# Fitting a nanobody to a DUF5753 domain-containing protein

How does a binder grip a surface that mixes charged, hydroxyl-bearing and nonpolar groups? Every polar group it covers gives up water and needs a new partner, while every nonpolar patch calls for a matching shape. This site, on a DUF5753 domain-containing protein from Frigoribacterium, poses that problem across strands, loops and a helix.

Target sequence: MSSMESLESQVRALGLGHLNYVIGDPEASKPYALVIAKKAEIWTTFFVDERGLVEEQSVRTYGDQEAASADFIRLLRNMARIAEIDAELAARRRAAGQS

Starting nanobody (VHH) sequence: DVQLVESGGGLVQPGGSLRLSCAASESTLRILALAWYRQGPGEQRELVAVINSDGSAHYADSVKGRFTISRDNAKNMVYLLMSNLRPEDTAVYYCNRYLRTPWGQGTQVTVSS

The two are predicted to dock like this:
Amino acid sequence: MSSMESLESQVRALGLGHLNYVIGDPEASKPYALVIAKKAEIWTTFFVDERGLVEEQSVRTYGDQEAASADFIRLLRNMARIAEIDAELAARRRAAGQS
Amino acid sequence: DVQLVESGGGLVQPGGSLRLSCAASESTLRILALAWYRQGPGEQRELVAVINSDGSAHYADSVKGRFTISRDNAKNMVYLLMSNLRPEDTAVYYCNRYLRTPWGQGTQVTVSS
């Protein structure tokens, strides 16, 4: 059983599959993506910035895949919450601008 | 660019202990994950230990229980305490930002019976 396939299924089952993430590619350069991957035998999460480069301040390592996956999901939920807030604020600005 | 300078290597007998030091030129490294790597004779460079900015640490299986990575952000230092050393720990040890190149000069550790 591939643990990365299990994580992808879990992310989608939680309704987070639309978010900008990459699972399993330690060389990911997709701008604004949250990445989880195993590199040098160590599970790692990091965010990719607008230039396609690793945001070094976001880099975190974990003792096993379960810890990395749990934190990855937590970070994705935070991204989803921010996106919801942005959408609510945009909707309020549109409503306020209507005559 | 921030420089990381390794020191503290030397000759030690099997079962002995040694503490390696890594001095950073600037305090900006306190928010980054930092790591020790090593390269033995004729071998590829391998990760030994990594420490997150919050102080939590993770180790290669070959050194678990024997090595301890730590950081002192006030002094801009990272340490590797090596205990119960074995001949296979013989290598040049490098300190760097996790997943970053280029590498410094390293510090030689030789474990000789």
């Amino acid at each position: 059983m591939s643990s990365m396939e299990s994580l992808e299924s879990q992310v989608r089952a939680l309704g987070l599959g639309h978010l900008n993430y990459v699972i399993g590619d330690p060389e990911a350069s997709k701008p604004y993506a949250l990445v989880i991957a195993k590199k040098a035998e160590i599970w790692t999460t990091f965010f990719v910035d607008e230039r396609g480069l690793v945001e070094e301040q976001s880099v975190r390592t974990y003792g096993d895949q379960e810890a990395a996956s749990a934190d990855f999901i937590r970070l994705l939920r935070n991204m989803a919450r921010i996106a919801e807030i942005d959408a609510e604020l945009a909707a309020r600005r549109r409503a306020a601008g209507q005559s | 660019d921030v420089q990381l300078v390794e020191s503290g290597g030397g000759l030690v007998q099997p079962g002995g202990s040694l503490r390696l030091s890594c001095a950073a030129s600037e305090s900006t490294l306190r928010i980054l994950a930092l790591a020790w790597y090593r390269q033995g004779p004729g071998e590829q460079r391998e990760l030994v230990a990594v420490i997150n900015s919050d102080g939590s640490a993770h180790y290669a299986d070959s050194v678990k229980g024997r090595f301890t990575i730590s950081r002192d952000n006030a002094k801009n230092m990272v340490y590797l305490l090596m205990s119960n050393l074995r001949p296979e720990d013989t290598a040049v040890y490098y300190c760097n930002r996790y997943l970053r190149t280029p590498w410094g000069q390293g510090t030689q550790v030789t474990v000789s019976s």

All structures here are computed, and every effect on binding is a prediction, not a measurement. Numbering runs sequentially along each chain, with no antibody scheme. Changes are always in the binder, and each round is compared with the parent sequence, the best design up to that point.

## CDR2 and the target strand around T61

Q: In round 1, V50Q replaces a CDR2 valine that rests against the target's I42 and T61. What does it do to binding?

A: It is predicted to weaken binding. The variant has no reliable placement on the target. A longer, polar side chain probably fits poorly where valine meets nonpolar surface.

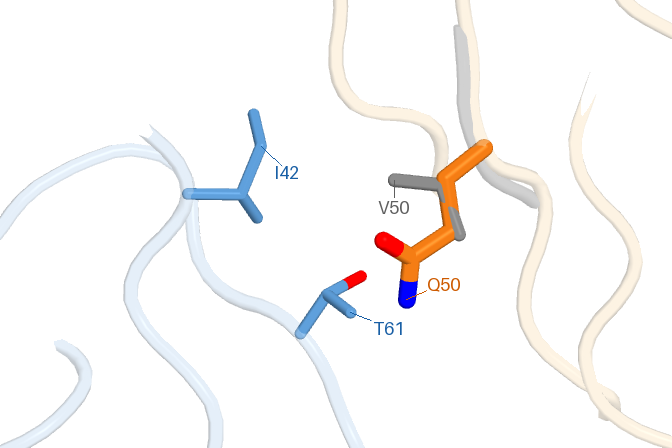
V50Q is overlaid on the parent's pose beside target I42 and T61, with the old side chain gray, the new one orange and target residues blue. Throughout, dashed lines are the polar contacts of just the one model drawn; the text goes by what most predictions agree on, which may be fewer bonds.

Q: Binder D54 forms a salt bridge with target R60. Does D54Q strengthen or weaken the complex?

A: It weakens the modelled complex, leaving the binding geometry uncertain. Glutamine can hydrogen-bond but has no negative charge, so lost attraction to R60 is a plausible cause.

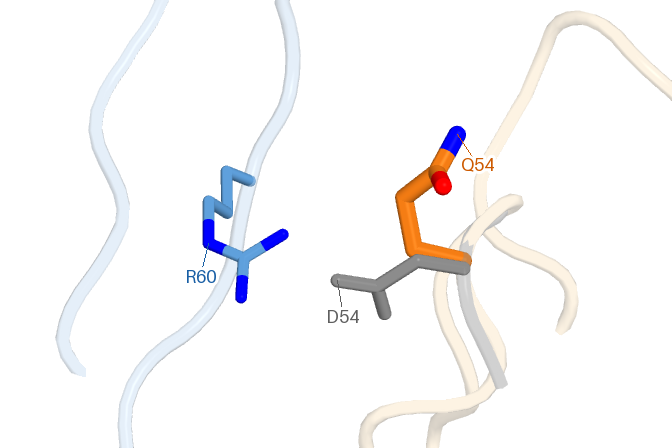
D54Q is overlaid on the parent's pose near target R60.

Q: S56, also in CDR2, only grazes target R60. What happens to binding if we go with S56W?

A: Predicted binding gets weaker, and no dependable arrangement emerges. Tryptophan can stack against arginine, but there may be too little room here for its rings.

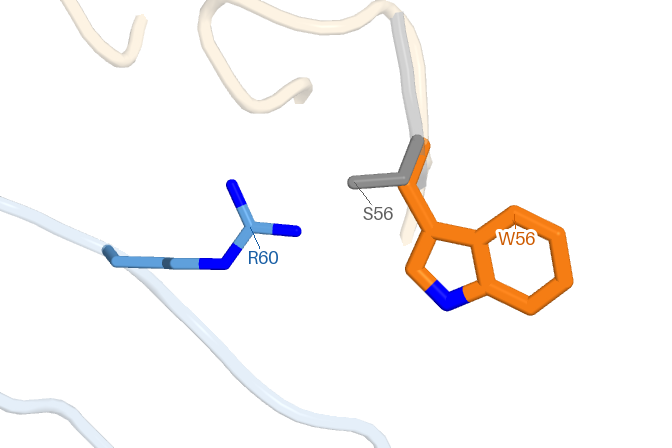
S56W is shown with target R60.

## CDR1 beside V59 and Q57

Q: Binder A33 makes marginal contact with target V59. Is A33L deleterious to binding?

A: Yes, it is predicted to be deleterious, and the nanobody's position becomes unclear. Leucine suits a valine neighbor chemically, so its length or shape is the likelier problem.

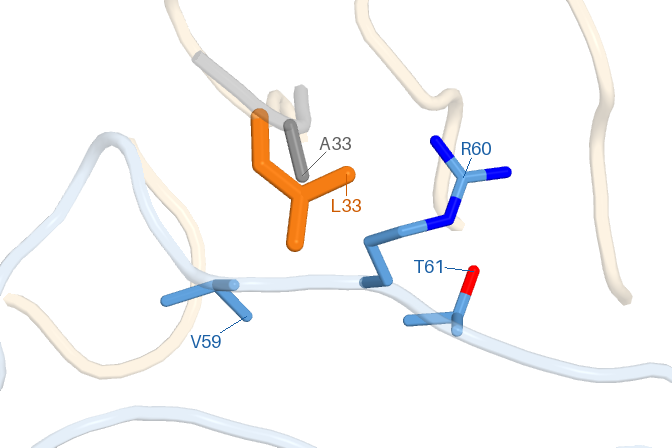
A33L is shown with target V59, R60 and T61.

Q: Binder I31 leans on Q57 in a target helix. What is your call on I31T: keep, cut, or indifferent?

A: Indifferent; predicted binding is about flat, and the parent sequence retains I31. Threonine only brushes Q57, which suggests that close contact here contributes little.

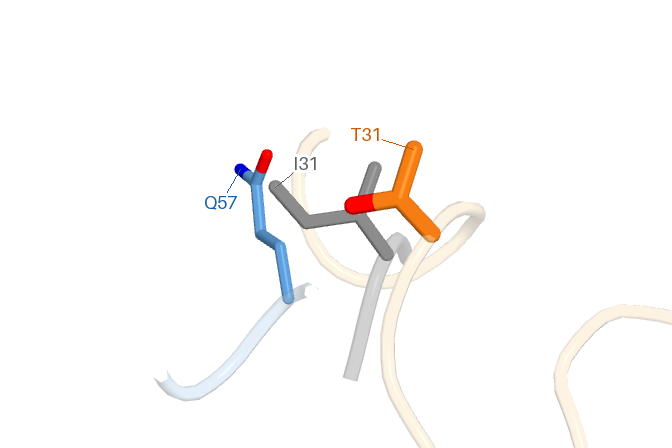
I31T is shown with target Q57.

## The charged contacts with R60 and E56

Q: Binder D54 pairs with target R60, while R100 in CDR3 lies against target E56 and forms a salt bridge with it. Would you keep the D54K+R100K variant or drop it?

A: Drop it; predicted binding suffers, with no trustworthy model of the complex. K54 would put a positive charge near R60, whereas K100 conserves its charge. Repulsion is a reasonable suspect, though this round cannot separate the changes.

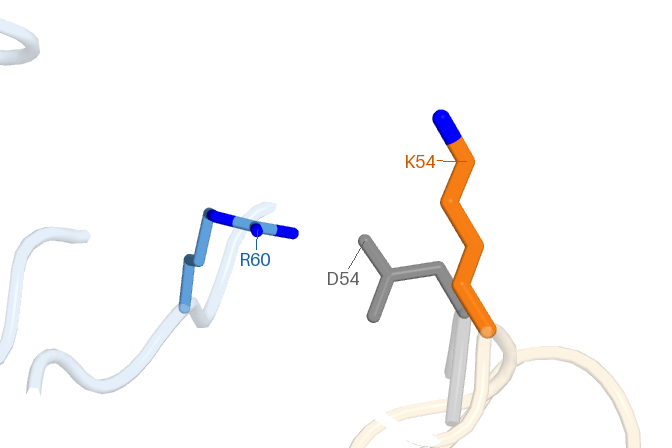
D54K, from the D54K+R100K variant, is overlaid on the parent's pose near target R60.

## CDR2 at the end of the strand

Q: H58 in CDR2 touches target I42, T61, Y62 and G63, and hydrogen-bonds to the backbone of T61 and G63. What does H58N do to binding?

A: It strengthens predicted binding and joins the parent sequence. Asparagine gives up the close fit against G63 but keeps the backbone hydrogen bonds and adds one to the T61 side chain. Its compact amide seems better matched to these polar groups.

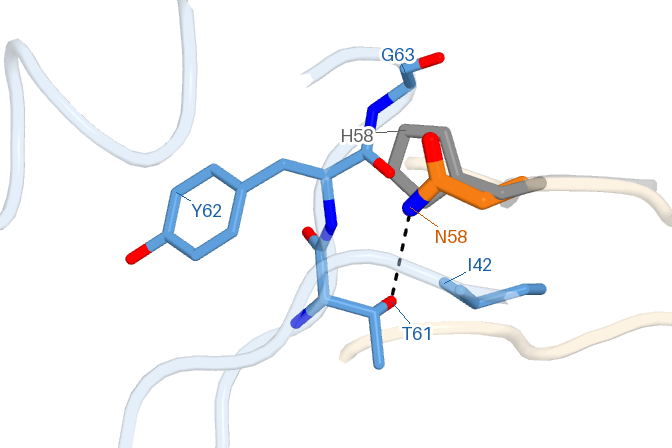
H58N is shown with target I42, T61, Y62 and G63.

Q: Binder N58 now contacts target I42 and Y62 and hydrogen-bonds with T61 and G63. Does N58K strengthen or weaken the complex?

A: It weakens the modelled complex greatly, and no convincing placement remains. Lysine is long and charged, and its tip can only donate hydrogen bonds, so it probably cannot reproduce the amide's short-range pairing.

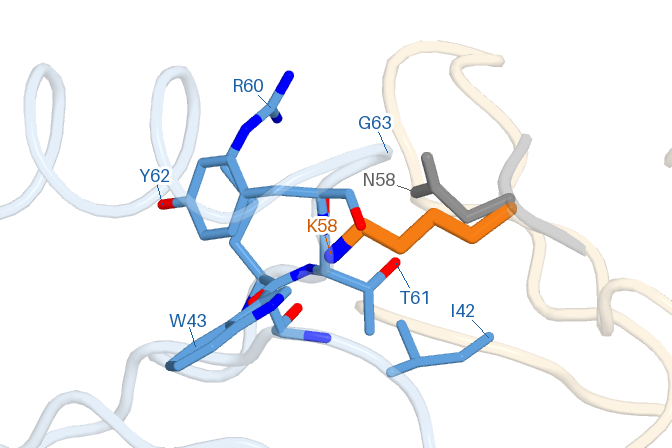
N58K is overlaid on the parent's pose among target I42, W43, R60, T61, Y62 and G63.

## CDR3 and CDR1 around K39 and V59

Q: Binder A33 skims target V59, and L99 in CDR3 rests against target K39. What happens to binding if we go with A33V+L99F?

A: Predicted binding improves, and both changes carry forward. V33 settles against V59, while F99 keeps K39 and reaches target T44, F46, V54 and V59. Binder Y98 gains side-by-side contact with K39, and binder L32 loses touch with Q57.

The ring plausibly covers a largely nonpolar patch that leucine leaves open, and valine may fill a gap too shallow for the leucine of round 4. The gain belongs to the pair, since neither is tested alone.

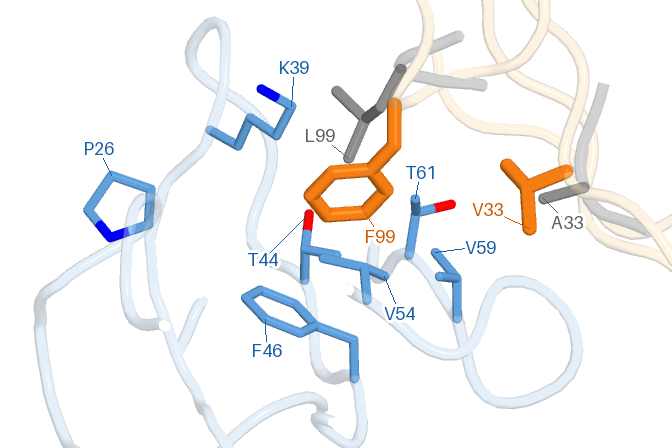
A33V+L99F is shown with target P26, K39, T44, F46, V54, V59 and T61.

Q: Binder Y98 lies against target K39, T44, V59 and T61, hydrogen-bonding to T44 and the K39 backbone, while F99 covers the neighboring patch. Is Y98G+F99L deleterious to binding?

A: Yes, severely so in the prediction, which cannot place the nanobody with any assurance. Both rings are removed, and glycine may also loosen CDR3. Earlier designs dock with L99, which casts suspicion on Y98G without isolating it.

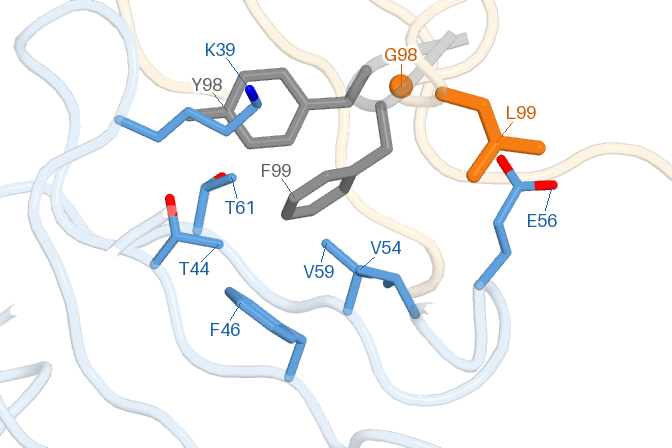
Y98G+F99L is overlaid on the parent's pose among target K39, T44, F46, V54, E56, V59 and T61.

Q: Binder F99 meets target K39, T44, F46, V54 and V59. What is your call on F99Q: keep, cut, or indifferent?

A: Cut; predicted binding worsens sharply. Glutamine retains only K39. Neighboring Y98 also loses its fit against K39 and T44 and its hydrogen bond to T44. The phenyl ring therefore appears both to cover nonpolar surface and to help seat the tyrosine.

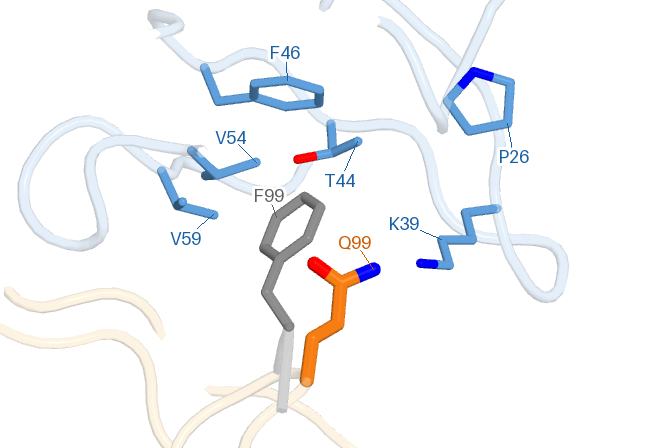
F99Q is shown with target P26, K39, T44, F46, V54 and V59.

Q: Binder Y98 spans target K39, T44, V59 and T61, with hydrogen bonds to T44 and the K39 backbone. Would you keep the Y98R variant or drop it?

A: Drop it; predicted binding suffers badly, and the docking is unresolved. Arginine is large and can donate hydrogen bonds, but it lacks tyrosine's rigid ring and brings positive charge near K39. Size alone seems insufficient.

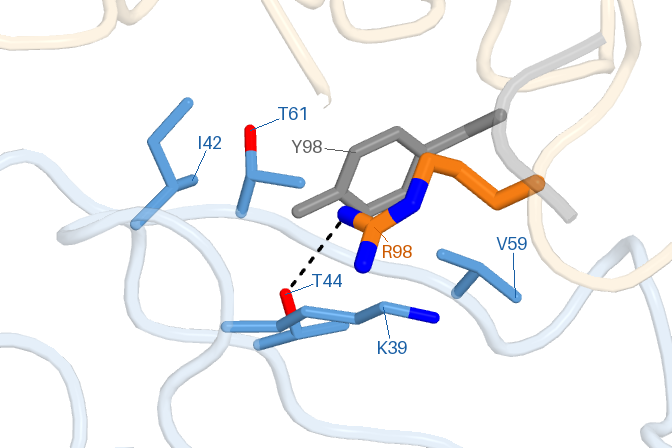
Y98R is shown with target K39, I42, T44, V59 and T61.

## CDR2 and CDR3 across the strand surface

Q: Binder N58 touches target I42 and Y62 and hydrogen-bonds to the T61 side chain and the backbone of T61 and G63. What does N58V do to binding?

A: It weakens predicted binding. Valine fits against I42, T61, Y62 and G63, but the hydrogen bonds disappear, and binder Y98 eases away from K39. Nonpolar contact apparently cannot repay the lost polar pairing.

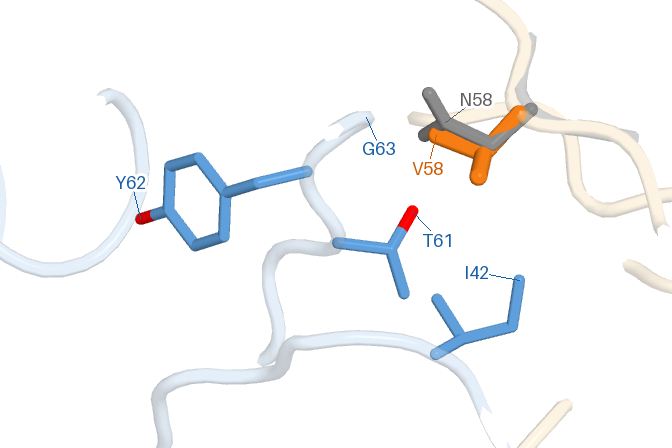
N58V is shown with target I42, T61, Y62 and G63.

Q: In the current parent sequence, V50 sits against target T61. Does V50H strengthen or weaken the complex?

A: It weakens the modelled complex substantially, with no well-defined way of docking. Histidine, like glutamine in round 1, is larger and more polar than valine. Crowding, polarity or both could be responsible.

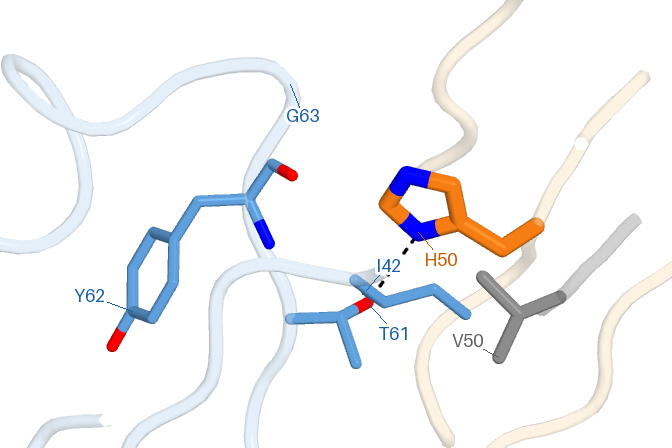
V50H is overlaid on the parent's pose among target I42, T61, Y62 and G63.

Q: Binder N58 hydrogen-bonds with target T61 and G63, and F99 covers target K39, T44, F46, V54 and V59. What happens to binding if we go with N58Y+F99M?

A: Predicted binding gets weaker. Y58 lies against T61, Y62 and G63, without the hydrogen bonds or the I42 contact, and M99 keeps only K39 and F46. Binder V50 gains contact with I42, while Y98 loses its close fit against K39. Lost polar pairing and reduced nonpolar coverage could each contribute.

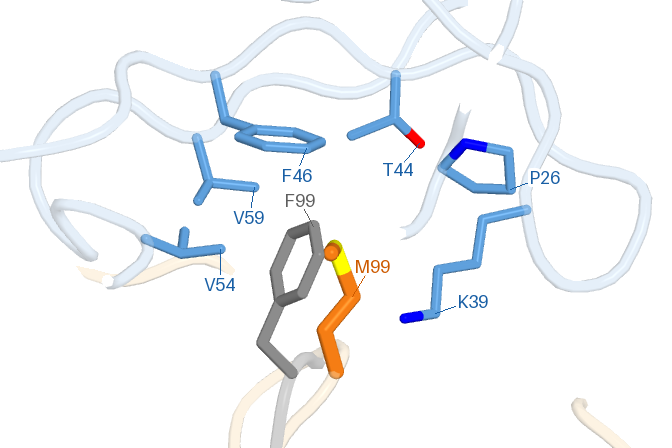
F99M, from the N58Y+F99M variant, is shown with target P26, K39, T44, F46, V54 and V59.

## CDR3 between E56 and K39

Q: Binder R100 starts with a salt bridge to target E56, but in the current parent sequence it makes only glancing contact there. Is R100G deleterious to binding?

A: No; it is predicted to be advantageous and enters the parent sequence. G100 has no persistent target contact, and binder V50 regains I42. The contacts do not clearly explain the gain. Glycine may let CDR3 settle more comfortably, at little cost now that the salt bridge is gone.

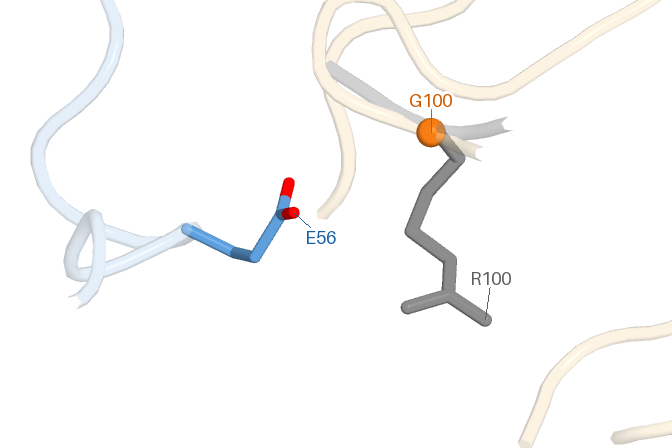
R100G is shown with target E56.

Q: Binder Y98 still contacts target K39, T44, V59 and T61 and hydrogen-bonds to T44 and the K39 backbone. What is your call on Y98S: keep, cut, or indifferent?

A: Cut; predicted binding worsens markedly, and no credible placement is found. Serine keeps a hydroxyl but lacks the reach and surface of the ring. Together with Y98R, this suggests that tyrosine's shape matters as well as its ability to hydrogen-bond.

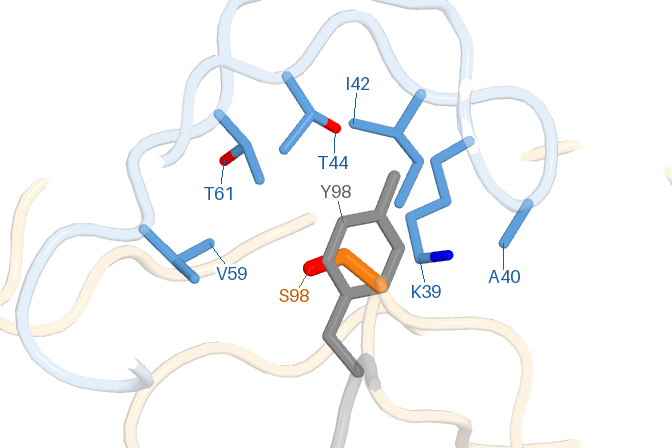
Y98S is shown with target K39, A40, I42, T44, V59 and T61.

## The whole interface

The best design overall is the round 16 variant, carrying A33V+H58N+L99F+R100G. Its predicted binding is far better than that of the starting nanobody, although the modelled interface is only moderately certain.

Final sequence: DVQLVESGGGLVQPGGSLRLSCAASESTLRILVLAWYRQGPGEQRELVAVINSDGSANYADSVKGRFTISRDNAKNMVYLLMSNLRPEDTAVYYCNRYFGTPWGQGTQVTVSS

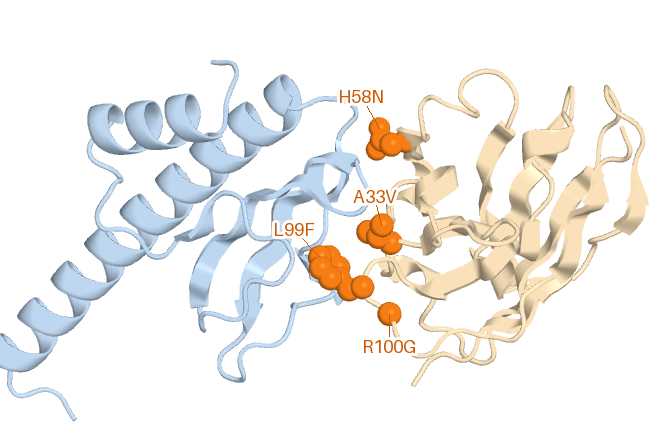
The final complex is shown with the target pale blue, the binder pale orange and the side chains that differ from the start as orange spheres.

The predictions favor neighboring aromatic residues in CDR3. Binder Y98 supplies a ring and hydrogen bonds to target T44 and the K39 backbone, while F99 covers the patch around target F46, V54 and V59. In CDR2 they favor a compact amide, N58, to pair with target T61 and G63. Small nonpolar side chains suit binder positions 33 and 50, with V33 against target V59 and V50 against I42 and T61.

Other binder contacts persist without being tested: L32 and R97 at target E56, the latter through a salt bridge, N52 hydrogen-bonding to T61, and framework L47 against A40 and I42. Binder position 31 tolerates threonine, and glycine is favored over arginine at 100 in the later design. Aspartate is preferred to glutamine at 54, although its salt bridge to R60 is not among the final contacts.

The predictions argue against leucine at binder position 33, tryptophan at 56, larger polar residues at 50, side chains that forfeit the hydrogen bonds at 58, and removing either aromatic ring from CDR3.